# Side-chain replacements in a nanobody against a DinB-like protein

The target is a bacterial DinB-like domain-containing protein. Its site is a largely helical surface where acidic and basic side chains surround a patch of alanines and a loop tryptophan.

Target sequence: MTPSAPEALPVLSRTPGTLDALLRGLGSGWTERREGPGTWSPREVVGHLLDAERVNWLPRLRAILHGDGVFPPFDRSAHLETYREWTLDDLLDAFAAERTRSLDELAGFRLSPADLERQGTHPEFGTVTAGQLLATWAVHDLDHLVQITRTMAGGSREAVGPWRAYLRVLENGDG

Starting nanobody (VHH): QVQLQESGGGLVQPGGSLRLSCAASGTTLSRKALGWYRQAPGKERELVASIYAKDFAIYAESVEGRFTISRDNVKNTLYLQMNSLKPEDTAMYYCRDYRSNSWGQGTQVTVSS

Co-folded model of the target and the binder:
Amino acid sequence: MTPSAPEALPVLSRTPGTLDALLRGLGSGWTERREGPGTWSPREVVGHLLDAERVNWLPRLRAILHGDGVFPPFDRSAHLETYREWTLDDLLDAFAAERTRSLDELAGFRLSPADLERQGTHPEFGTVTAGQLLATWAVHDLDHLVQITRTMAGGSREAVGPWRAYLRVLENGDG
Amino acid sequence: QVQLQESGGGLVQPGGSLRLSCAASGTTLSRKALGWYRQAPGKERELVASIYAKDFAIYAESVEGRFTISRDNVKNTLYLQMNSLKPEDTAMYYCRDYRSNSWGQGTQVTVSS
Repeated sequence: MTPSAPEALPVLSRTPGTLDALLRGLGSGWTERREGPGTWSPREVVGHLLDAERVNWLPRLRAILHGDGVFPPFDRSAHLETYREWTLDDLLDAFAAERTRSLDELAGFRLSPADLERQGTHPEFGTVTAGQLLATWAVHDLDHLVQITRTMAGGSREAVGPWRAYLRVLENGDG
Repeated sequence: QVQLQESGGGLVQPGGSLRLSCAASGTTLSRKALGWYRQAPGKERELVASIYAKDFAIYAESVEGRFTISRDNVKNTLYLQMNSLKPEDTAMYYCRDYRSNSWGQGTQVTVSS
């Protein structure tokens, strides 16, 4: 059963508070960790979430509902330059504000079950639906929370000593 | 406690200009995510403009190029400069602090000949 828009909303609405509670006030020893060269720190992941919030989710939904259904391309790494000098607090505040704006706009569409079946064209995946887009939006939040927590935990791999054997988040630190 | 007070509304002819102000107390506006919203009679409240850290701003399509959001950190005041006003801009205008979810009481803008 494909999740409906009402099922995605509770997750989407909680992500800003979850990020705030997890990250605000931590030192850079946690928030600037990387799993390796070319990967993102937790601060940069929040920047990615902010950029996607501005240019990905609702622009694509509008294309399905009011446009030709063709999704604009999304530069997954643009945030590294756009928000280079923003602090983590700046990014957390902006993301929360943008999510509020996004959810206000989403509610204003008053999507019906039929609207969720309407199709768009993803540049890589081809035909997709509005329902799939909304479900992906919520899961994308969760996927990046995993990335953030995995990156934070990984930087303490040596510090936890023998307990490393019990911590699933550290099992993939070799790869 | 965050308190917001709008001012600067009024009656203006089409093509005219107004500058709205939002004075804040109980917080500083520097770097905060803030917005201007408006509500026309019989319509839902809609976003007009938002401003973020580094004064990064976004605008509703209907006002882009005509309106400018800004803030003065010394006066602790958010502004909306409205140029080339149209009858469609007639509404009650509100400022909002996203973090505290605080709103002002609004200031009326009426554009008519």

Residues are numbered sequentially along each chain, not by an antibody scheme. All structures, and all judgments of whether binding rises, falls or holds, are computed rather than measured.

In the starting model, the binder's CDR2 loop lies across target Arg54, Trp86, Ala94 and Glu98, while CDR1, CDR3 and the framework add salt bridges. Each trial modifies the best design so far, called the template, and is compared with it.

## 1. Binder position 53

Applied to the starting design, replacing alanine 53 with proline is predicted to disfavor binding. This CDR2 alanine rests against target Trp86 and Asp90, whereas the proline variant cannot be placed reliably. The proline ring may crowd that spot or distort the loop. Alanine stays.

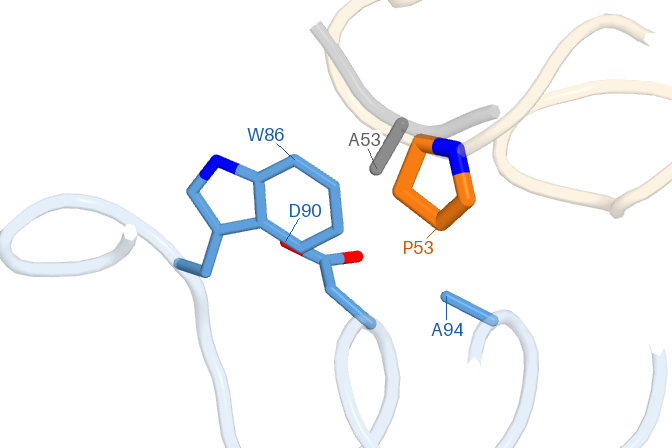
Alanine 53 to proline, with the old side chain in gray, the new one in orange, and target Trp86, Asp90 and Ala94 in blue. Each close-up shows one of several predicted models, with close polar atoms joined by dashes; the discussion ignores those that don't recur across predictions.

## 2. Binder position 96

With arginine 96 changed to histidine, the complex is likely looser than the template's. The CDR3 arginine forms a salt bridge with target Asp104, and the variant has no dependable binding geometry. Histidine, shorter and mostly neutral, is presumably a poor substitute near an acidic residue. Arginine is retained.

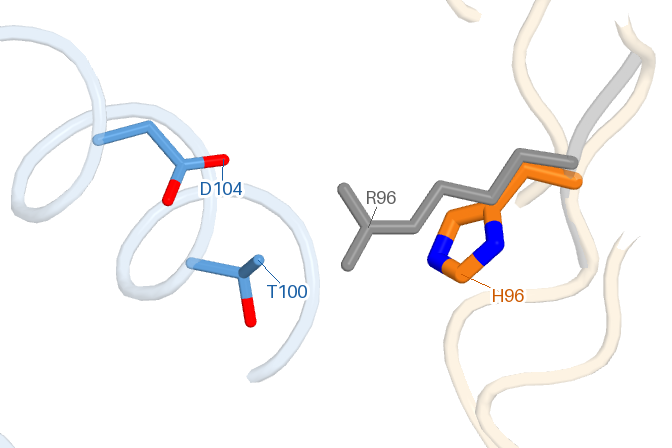
Arginine 96 to histidine, with target Thr100 and Asp104.

## 3. Binder position 56

The binder bearing phenylalanine 56 to methionine is predicted to outperform the template. In CDR2, phenylalanine lies against target Arg54 and Trp86; methionine keeps these neighbors and also reaches target Tyr83. A flexible nonpolar chain may follow this surface better than a rigid ring. Met56 enters the template.

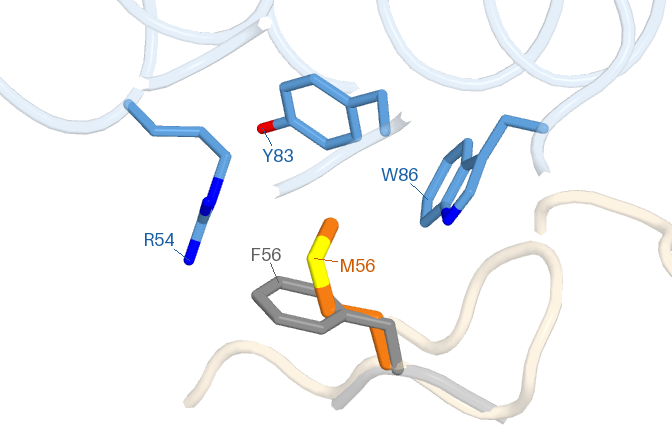
Phenylalanine 56 to methionine, with target Arg54, Tyr83 and Trp86.

## 4. Binder positions 31 and 53

With arginine 31 to glycine and alanine 53 to valine, the modelled association deteriorates sharply. In the template, Arg31 of CDR1 pairs with target Asp90, and binder Ala53 meets target Trp86 and Asp90. The variant yields no trustworthy arrangement, and this trial cannot apportion the loss between the replacements. Neither is kept.

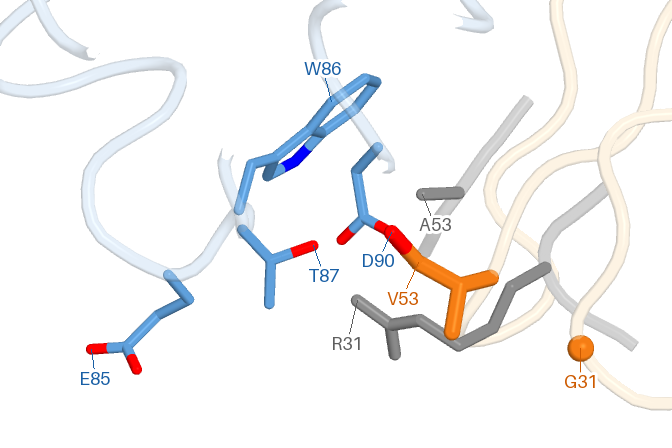
Arginine 31 to glycine and alanine 53 to valine, with target Glu85, Trp86, Thr87 and Asp90.

## 5. Binder position 98

Applied to the template, tyrosine 98 to tryptophan is predicted to be roughly binding-neutral. The CDR3 tyrosine covers target Ala97, and the larger indole extends to target Thr100 as well. The surface appears to accept either aromatic ring without rewarding the extra reach. The template keeps tyrosine.

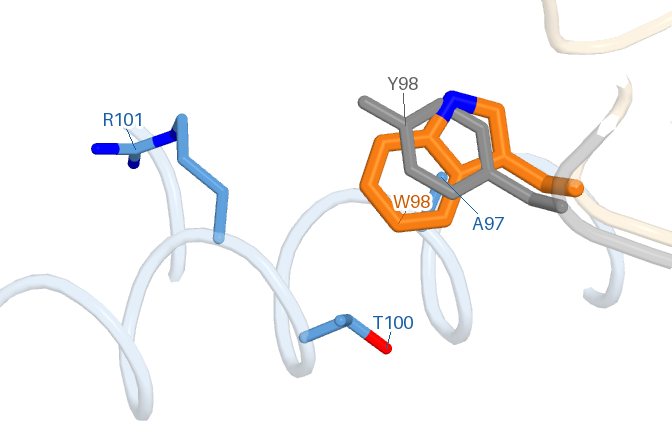
Tyrosine 98 to tryptophan, with target Ala97, Thr100 and Arg101.

## 6. Binder position 52

The complex formed after changing tyrosine 52 to serine is expected to be much looser than the template's. This CDR2 tyrosine spans target Trp86, Ala94, Ala97 and Glu98 and hydrogen-bonds to the glutamate. The variant's placement is uncertain, probably because serine offers a hydroxyl without the ring's reach or nonpolar surface. Tyrosine stays.

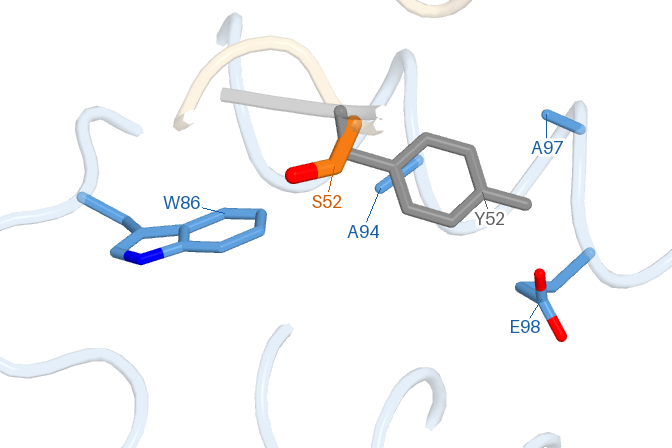
Tyrosine 52 to serine, laid onto the template's pose, with target Trp86, Ala94, Ala97 and Glu98.

## 7. Binder position 58

The binder bearing isoleucine 58 to phenylalanine underperforms the template in the prediction. Isoleucine, in CDR2, leans on target Arg54. Phenylalanine touches both Arg54 and Glu98 of the target, but binder Met56 loses its own contact with that arginine. A bulky ring may fit poorly among these charged side chains, and it is not adopted.

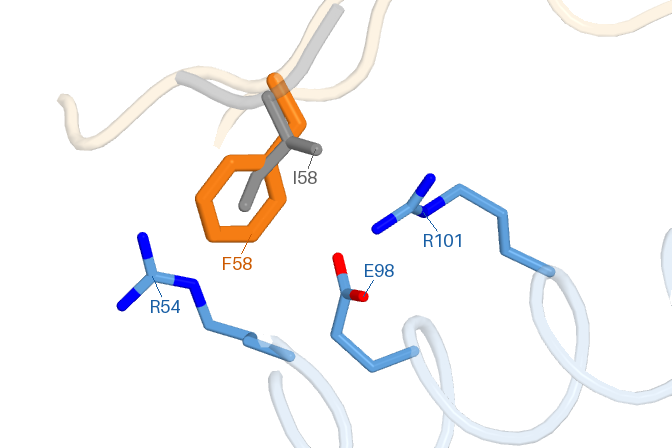
Isoleucine 58 to phenylalanine, with target Arg54, Glu98 and Arg101.

## 8. Binder position 31

With arginine 31 to serine, the computed association weakens greatly. The salt bridge to target Asp90 gives way to a marginal contact, while binder Arg96 regains a bridge to target Asp104 that the template lacks. This exchange does not by itself explain so large a decline. The template is unchanged.

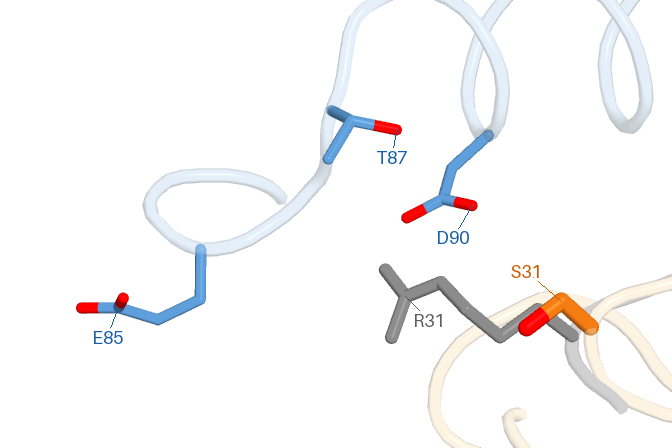
Arginine 31 to serine, with target Glu85, Thr87 and Asp90.

## 9. Binder positions 58 and 98

Applied together, isoleucine 58 to serine and tyrosine 98 to tryptophan are predicted to favor binding. Where isoleucine merely lay against target Arg54, serine hydrogen-bonds to it and to target Glu98. Tryptophan covers target Ala97, as tyrosine did. Because tryptophan alone was neutral on this template, the gain probably depends on the serine, whose small polar side chain suits its charged neighbors. Both replacements are carried forward.

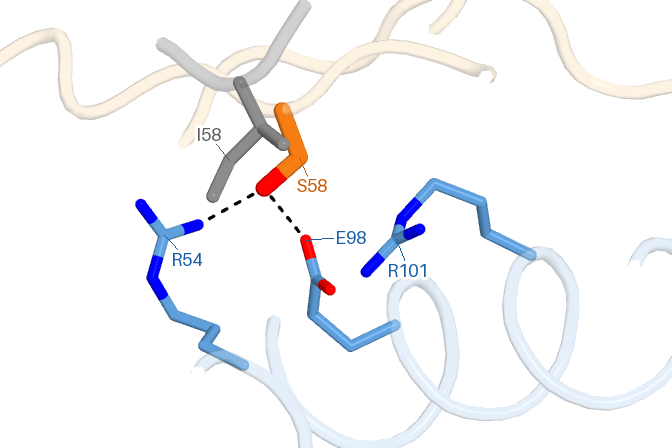
Isoleucine 58 to serine, with target Arg54, Glu98 and Arg101.

## 10. Binder position 31

With arginine 31 changed to lysine, the complex is predicted to be far looser than the template's. Lysine preserves the positive charge but only grazes target Asp90, with which arginine formed a salt bridge. Equal charge thus does not ensure the same contact, although the lost bridge need not be the cause of the decline. Lysine is set aside.

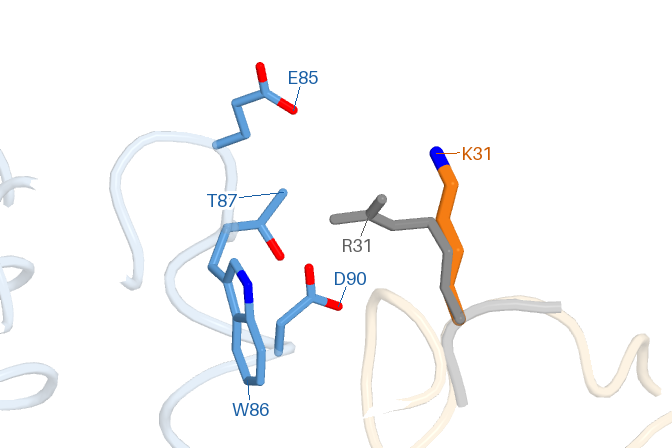
Arginine 31 to lysine, with target Glu85, Trp86, Thr87 and Asp90.

## 11. Binder position 52

The binder bearing tyrosine 52 to histidine is computed to fall far below the template. Histidine still meets target Trp86 and Ala94 and hydrogen-bonds to Glu98, but it no longer fits closely against target Ala97 and Glu98. Salt bridges from binder Lys54 to target Glu85 and from binder Arg99 to target Asp93 also disappear. The hydrogen bond seems insufficient without the larger ring, and tyrosine remains.

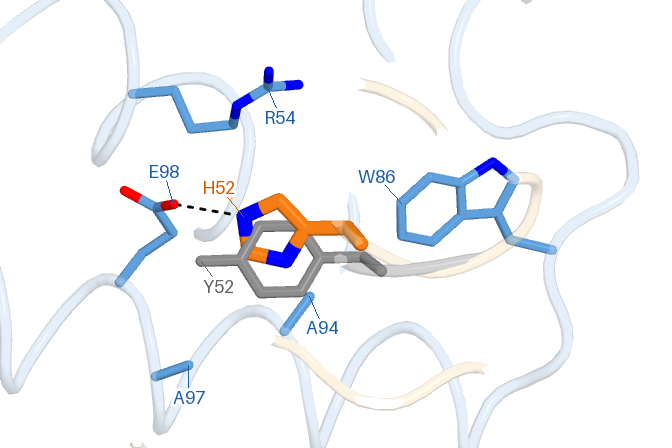
Tyrosine 52 to histidine, with target Arg54, Trp86, Ala94, Ala97 and Glu98.

## 12. Binder position 31

With arginine 31 to glycine alone, the modelled association improves. Glycine gives up the salt bridge and scarcely contacts target Asp90. Elsewhere, binder Leu47 gains contact with target Ala97, binder Ser50 hydrogen-bonds to target Arg101, and binder Trp98 reaches target Asp93. Binder Lys54 and Arg99 draw away from target Trp86 and Arg24, respectively.

Serine and lysine also lost the bridge, so its loss cannot account for the differing outcomes. Glycine's backbone freedom, or its lack of a side chain, may let the binder settle differently. The result also casts suspicion on the valine in trial 4, although that template differed. Gly31 joins the template.

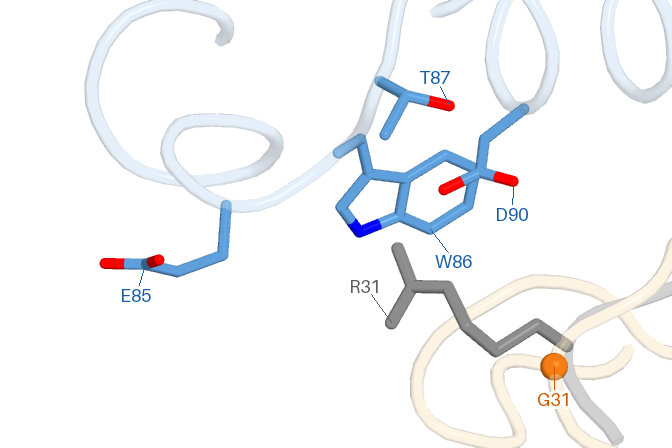
Arginine 31 to glycine, with target Glu85, Trp86, Thr87 and Asp90.

## 13. Binder position 52

Applied to the new template, tyrosine 52 to histidine is predicted to disfavor binding strongly. Histidine keeps the contacts with target Trp86, Ala94 and Glu98, including the hydrogen bond, but again misses Ala97. The contacts just gained by binder Leu47, Ser50 and Trp98 vanish, and binder Lys54 returns to target Trp86. Tyrosine's full span may help seat the wider interface, and it is retained.

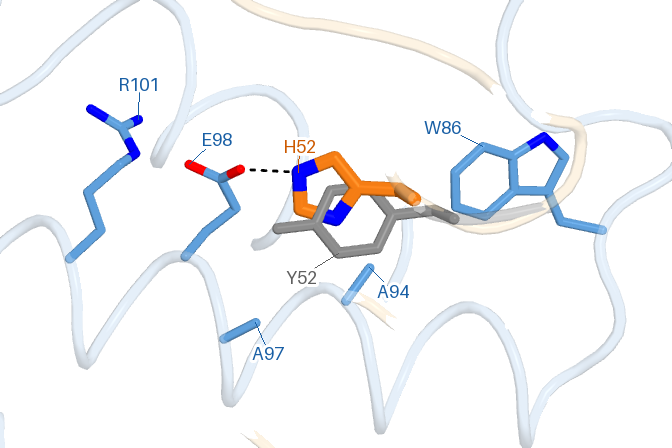
Tyrosine 52 to histidine, with target Trp86, Ala94, Ala97, Glu98 and Arg101.

## 14. Binder position 58

The complex formed after changing serine 58 to tyrosine is expected to be much looser than the template's. Serine hydrogen-bonds to target Glu98 and has a backbone hydrogen bond with target Arg101, while the variant cannot be positioned with confidence. As with phenylalanine, the ring is probably too bulky, even when it carries a hydroxyl. Serine stays.

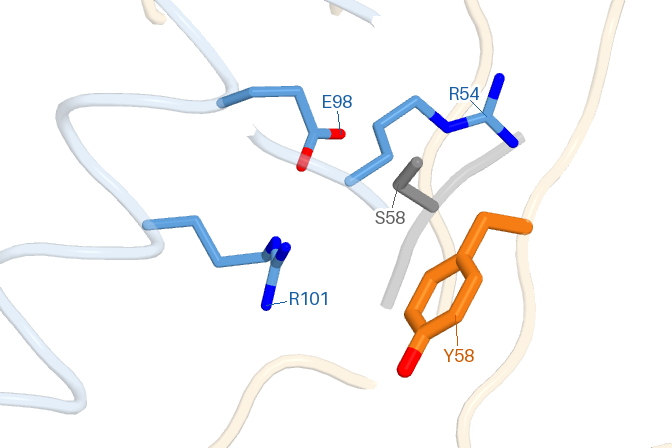
Serine 58 to tyrosine, with target Arg54, Glu98 and Arg101.

## 15. Binder positions 31 and 50

The binder bearing glycine 31 to glutamate and serine 50 to lysine is predicted to underperform the template by a wide margin. The glycine lies near target Asp90, and the CDR2 serine hydrogen-bonds to target Arg101. No reliable complex emerges for the variant. Each replacement could bring like charges together, but their effects cannot be separated. Both are discarded.

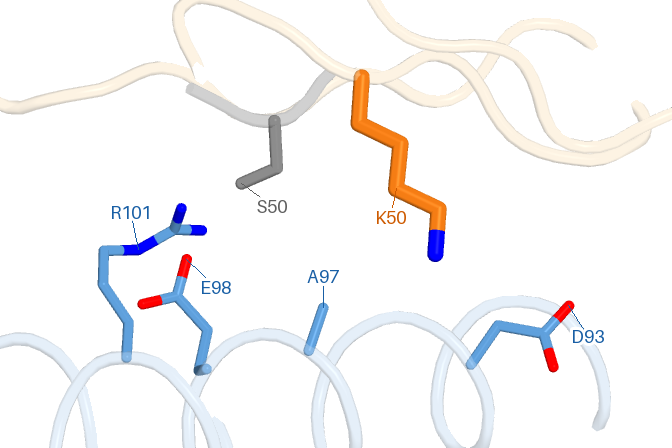
Serine 50 to lysine, with target Asp93, Ala97, Glu98 and Arg101.

## 16. Binder position 59

With tyrosine 59 to alanine, the computed association deteriorates greatly. Either residue at this CDR2 position only brushes target Arg101, so direct contact does not explain the result. However, binder Leu47 loses target Ala97, binder Trp98 loses target Asp93, and binder Arg99 loses its salt bridge to target Asp90. The tyrosine may support the binding face indirectly, and it is kept.

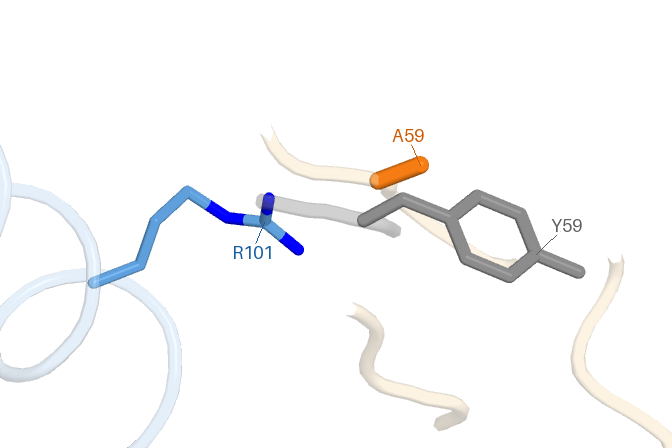
Tyrosine 59 to alanine, with target Arg101.

## 17. Binder position 53

Applied to the template, alanine 53 to leucine is predicted to disfavor binding strongly. Alanine's methyl group fits against target Trp86 and Asp90, whereas the leucine variant finds no convincing placement. Together with the proline result, this suggests little room for a larger residue. Alanine remains.

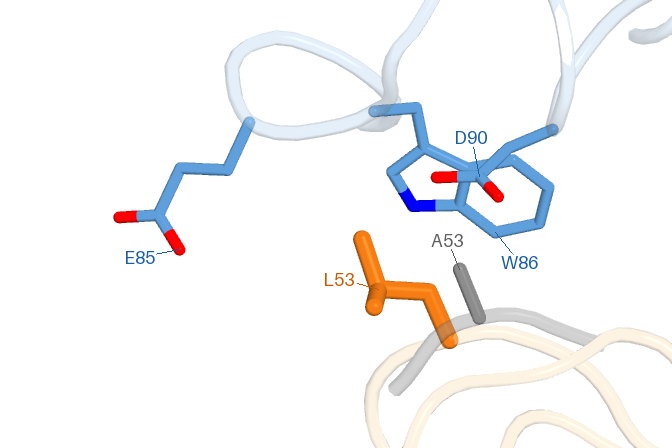
Alanine 53 to leucine, with target Glu85, Trp86 and Asp90.

## The resulting design

The best design is that of trial 12, which carries arginine 31 to glycine, phenylalanine 56 to methionine, isoleucine 58 to serine and tyrosine 98 to tryptophan. It is predicted to bind far better than the starting nanobody, and its interface is modelled with confidence.

Final sequence: QVQLQESGGGLVQPGGSLRLSCAASGTTLSGKALGWYRQAPGKERELVASIYAKDMASYAESVEGRFTISRDNVKNTLYLQMNSLKPEDTAMYYCRDWRSNSWGQGTQVTVSS

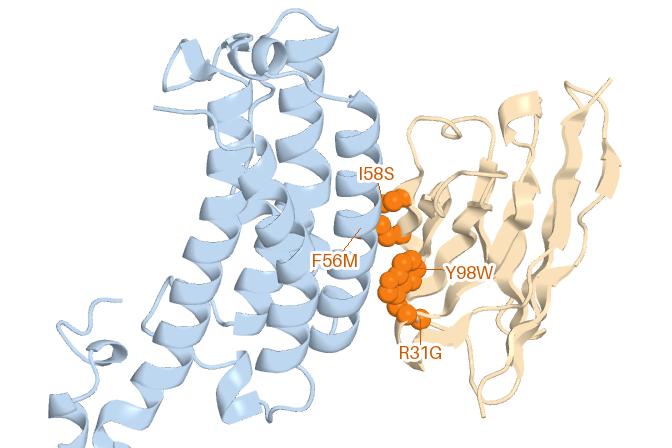
The final complex, with the target in pale blue, the binder in pale orange and the side chains that differ from the start as orange spheres.

## What the target wants from a binder

The predictions favor an interface centered on CDR2. Binder position 52 calls for tyrosine, which spans target Trp86, Ala94 and Ala97 while hydrogen-bonding to Glu98. Around it, the models prefer a small alanine at 53 against target Trp86 and Asp90, and a flexible methionine at 56 against target Arg54, Tyr83 and Trp86. Small polar serines at binder positions 50 and 58 suit target Arg101 and Glu98.

Beyond CDR2, glycine is the preferred residue among those tried at binder position 31, and either tyrosine or tryptophan at 98 can cover target Ala97. In the final model, framework Leu47 lies along target Ala97, Thr100 and Arg101. Binder Glu61 pairs with target Arg62, and binder Arg99 with target Asp90 and Asp93, though they also approach the like charges of target Glu105 and Arg24, respectively. Binder positions 47, 61 and 99 were not varied, so their importance is untested.

The predictions argue against shrinking binder Tyr52, enlarging Ala53, placing an aromatic ring at 58, using serine or lysine at 31, or combining glutamate at 31 with lysine at 50. They also favor keeping binder Tyr59 and Arg96, even though neither is prominent in the final interface.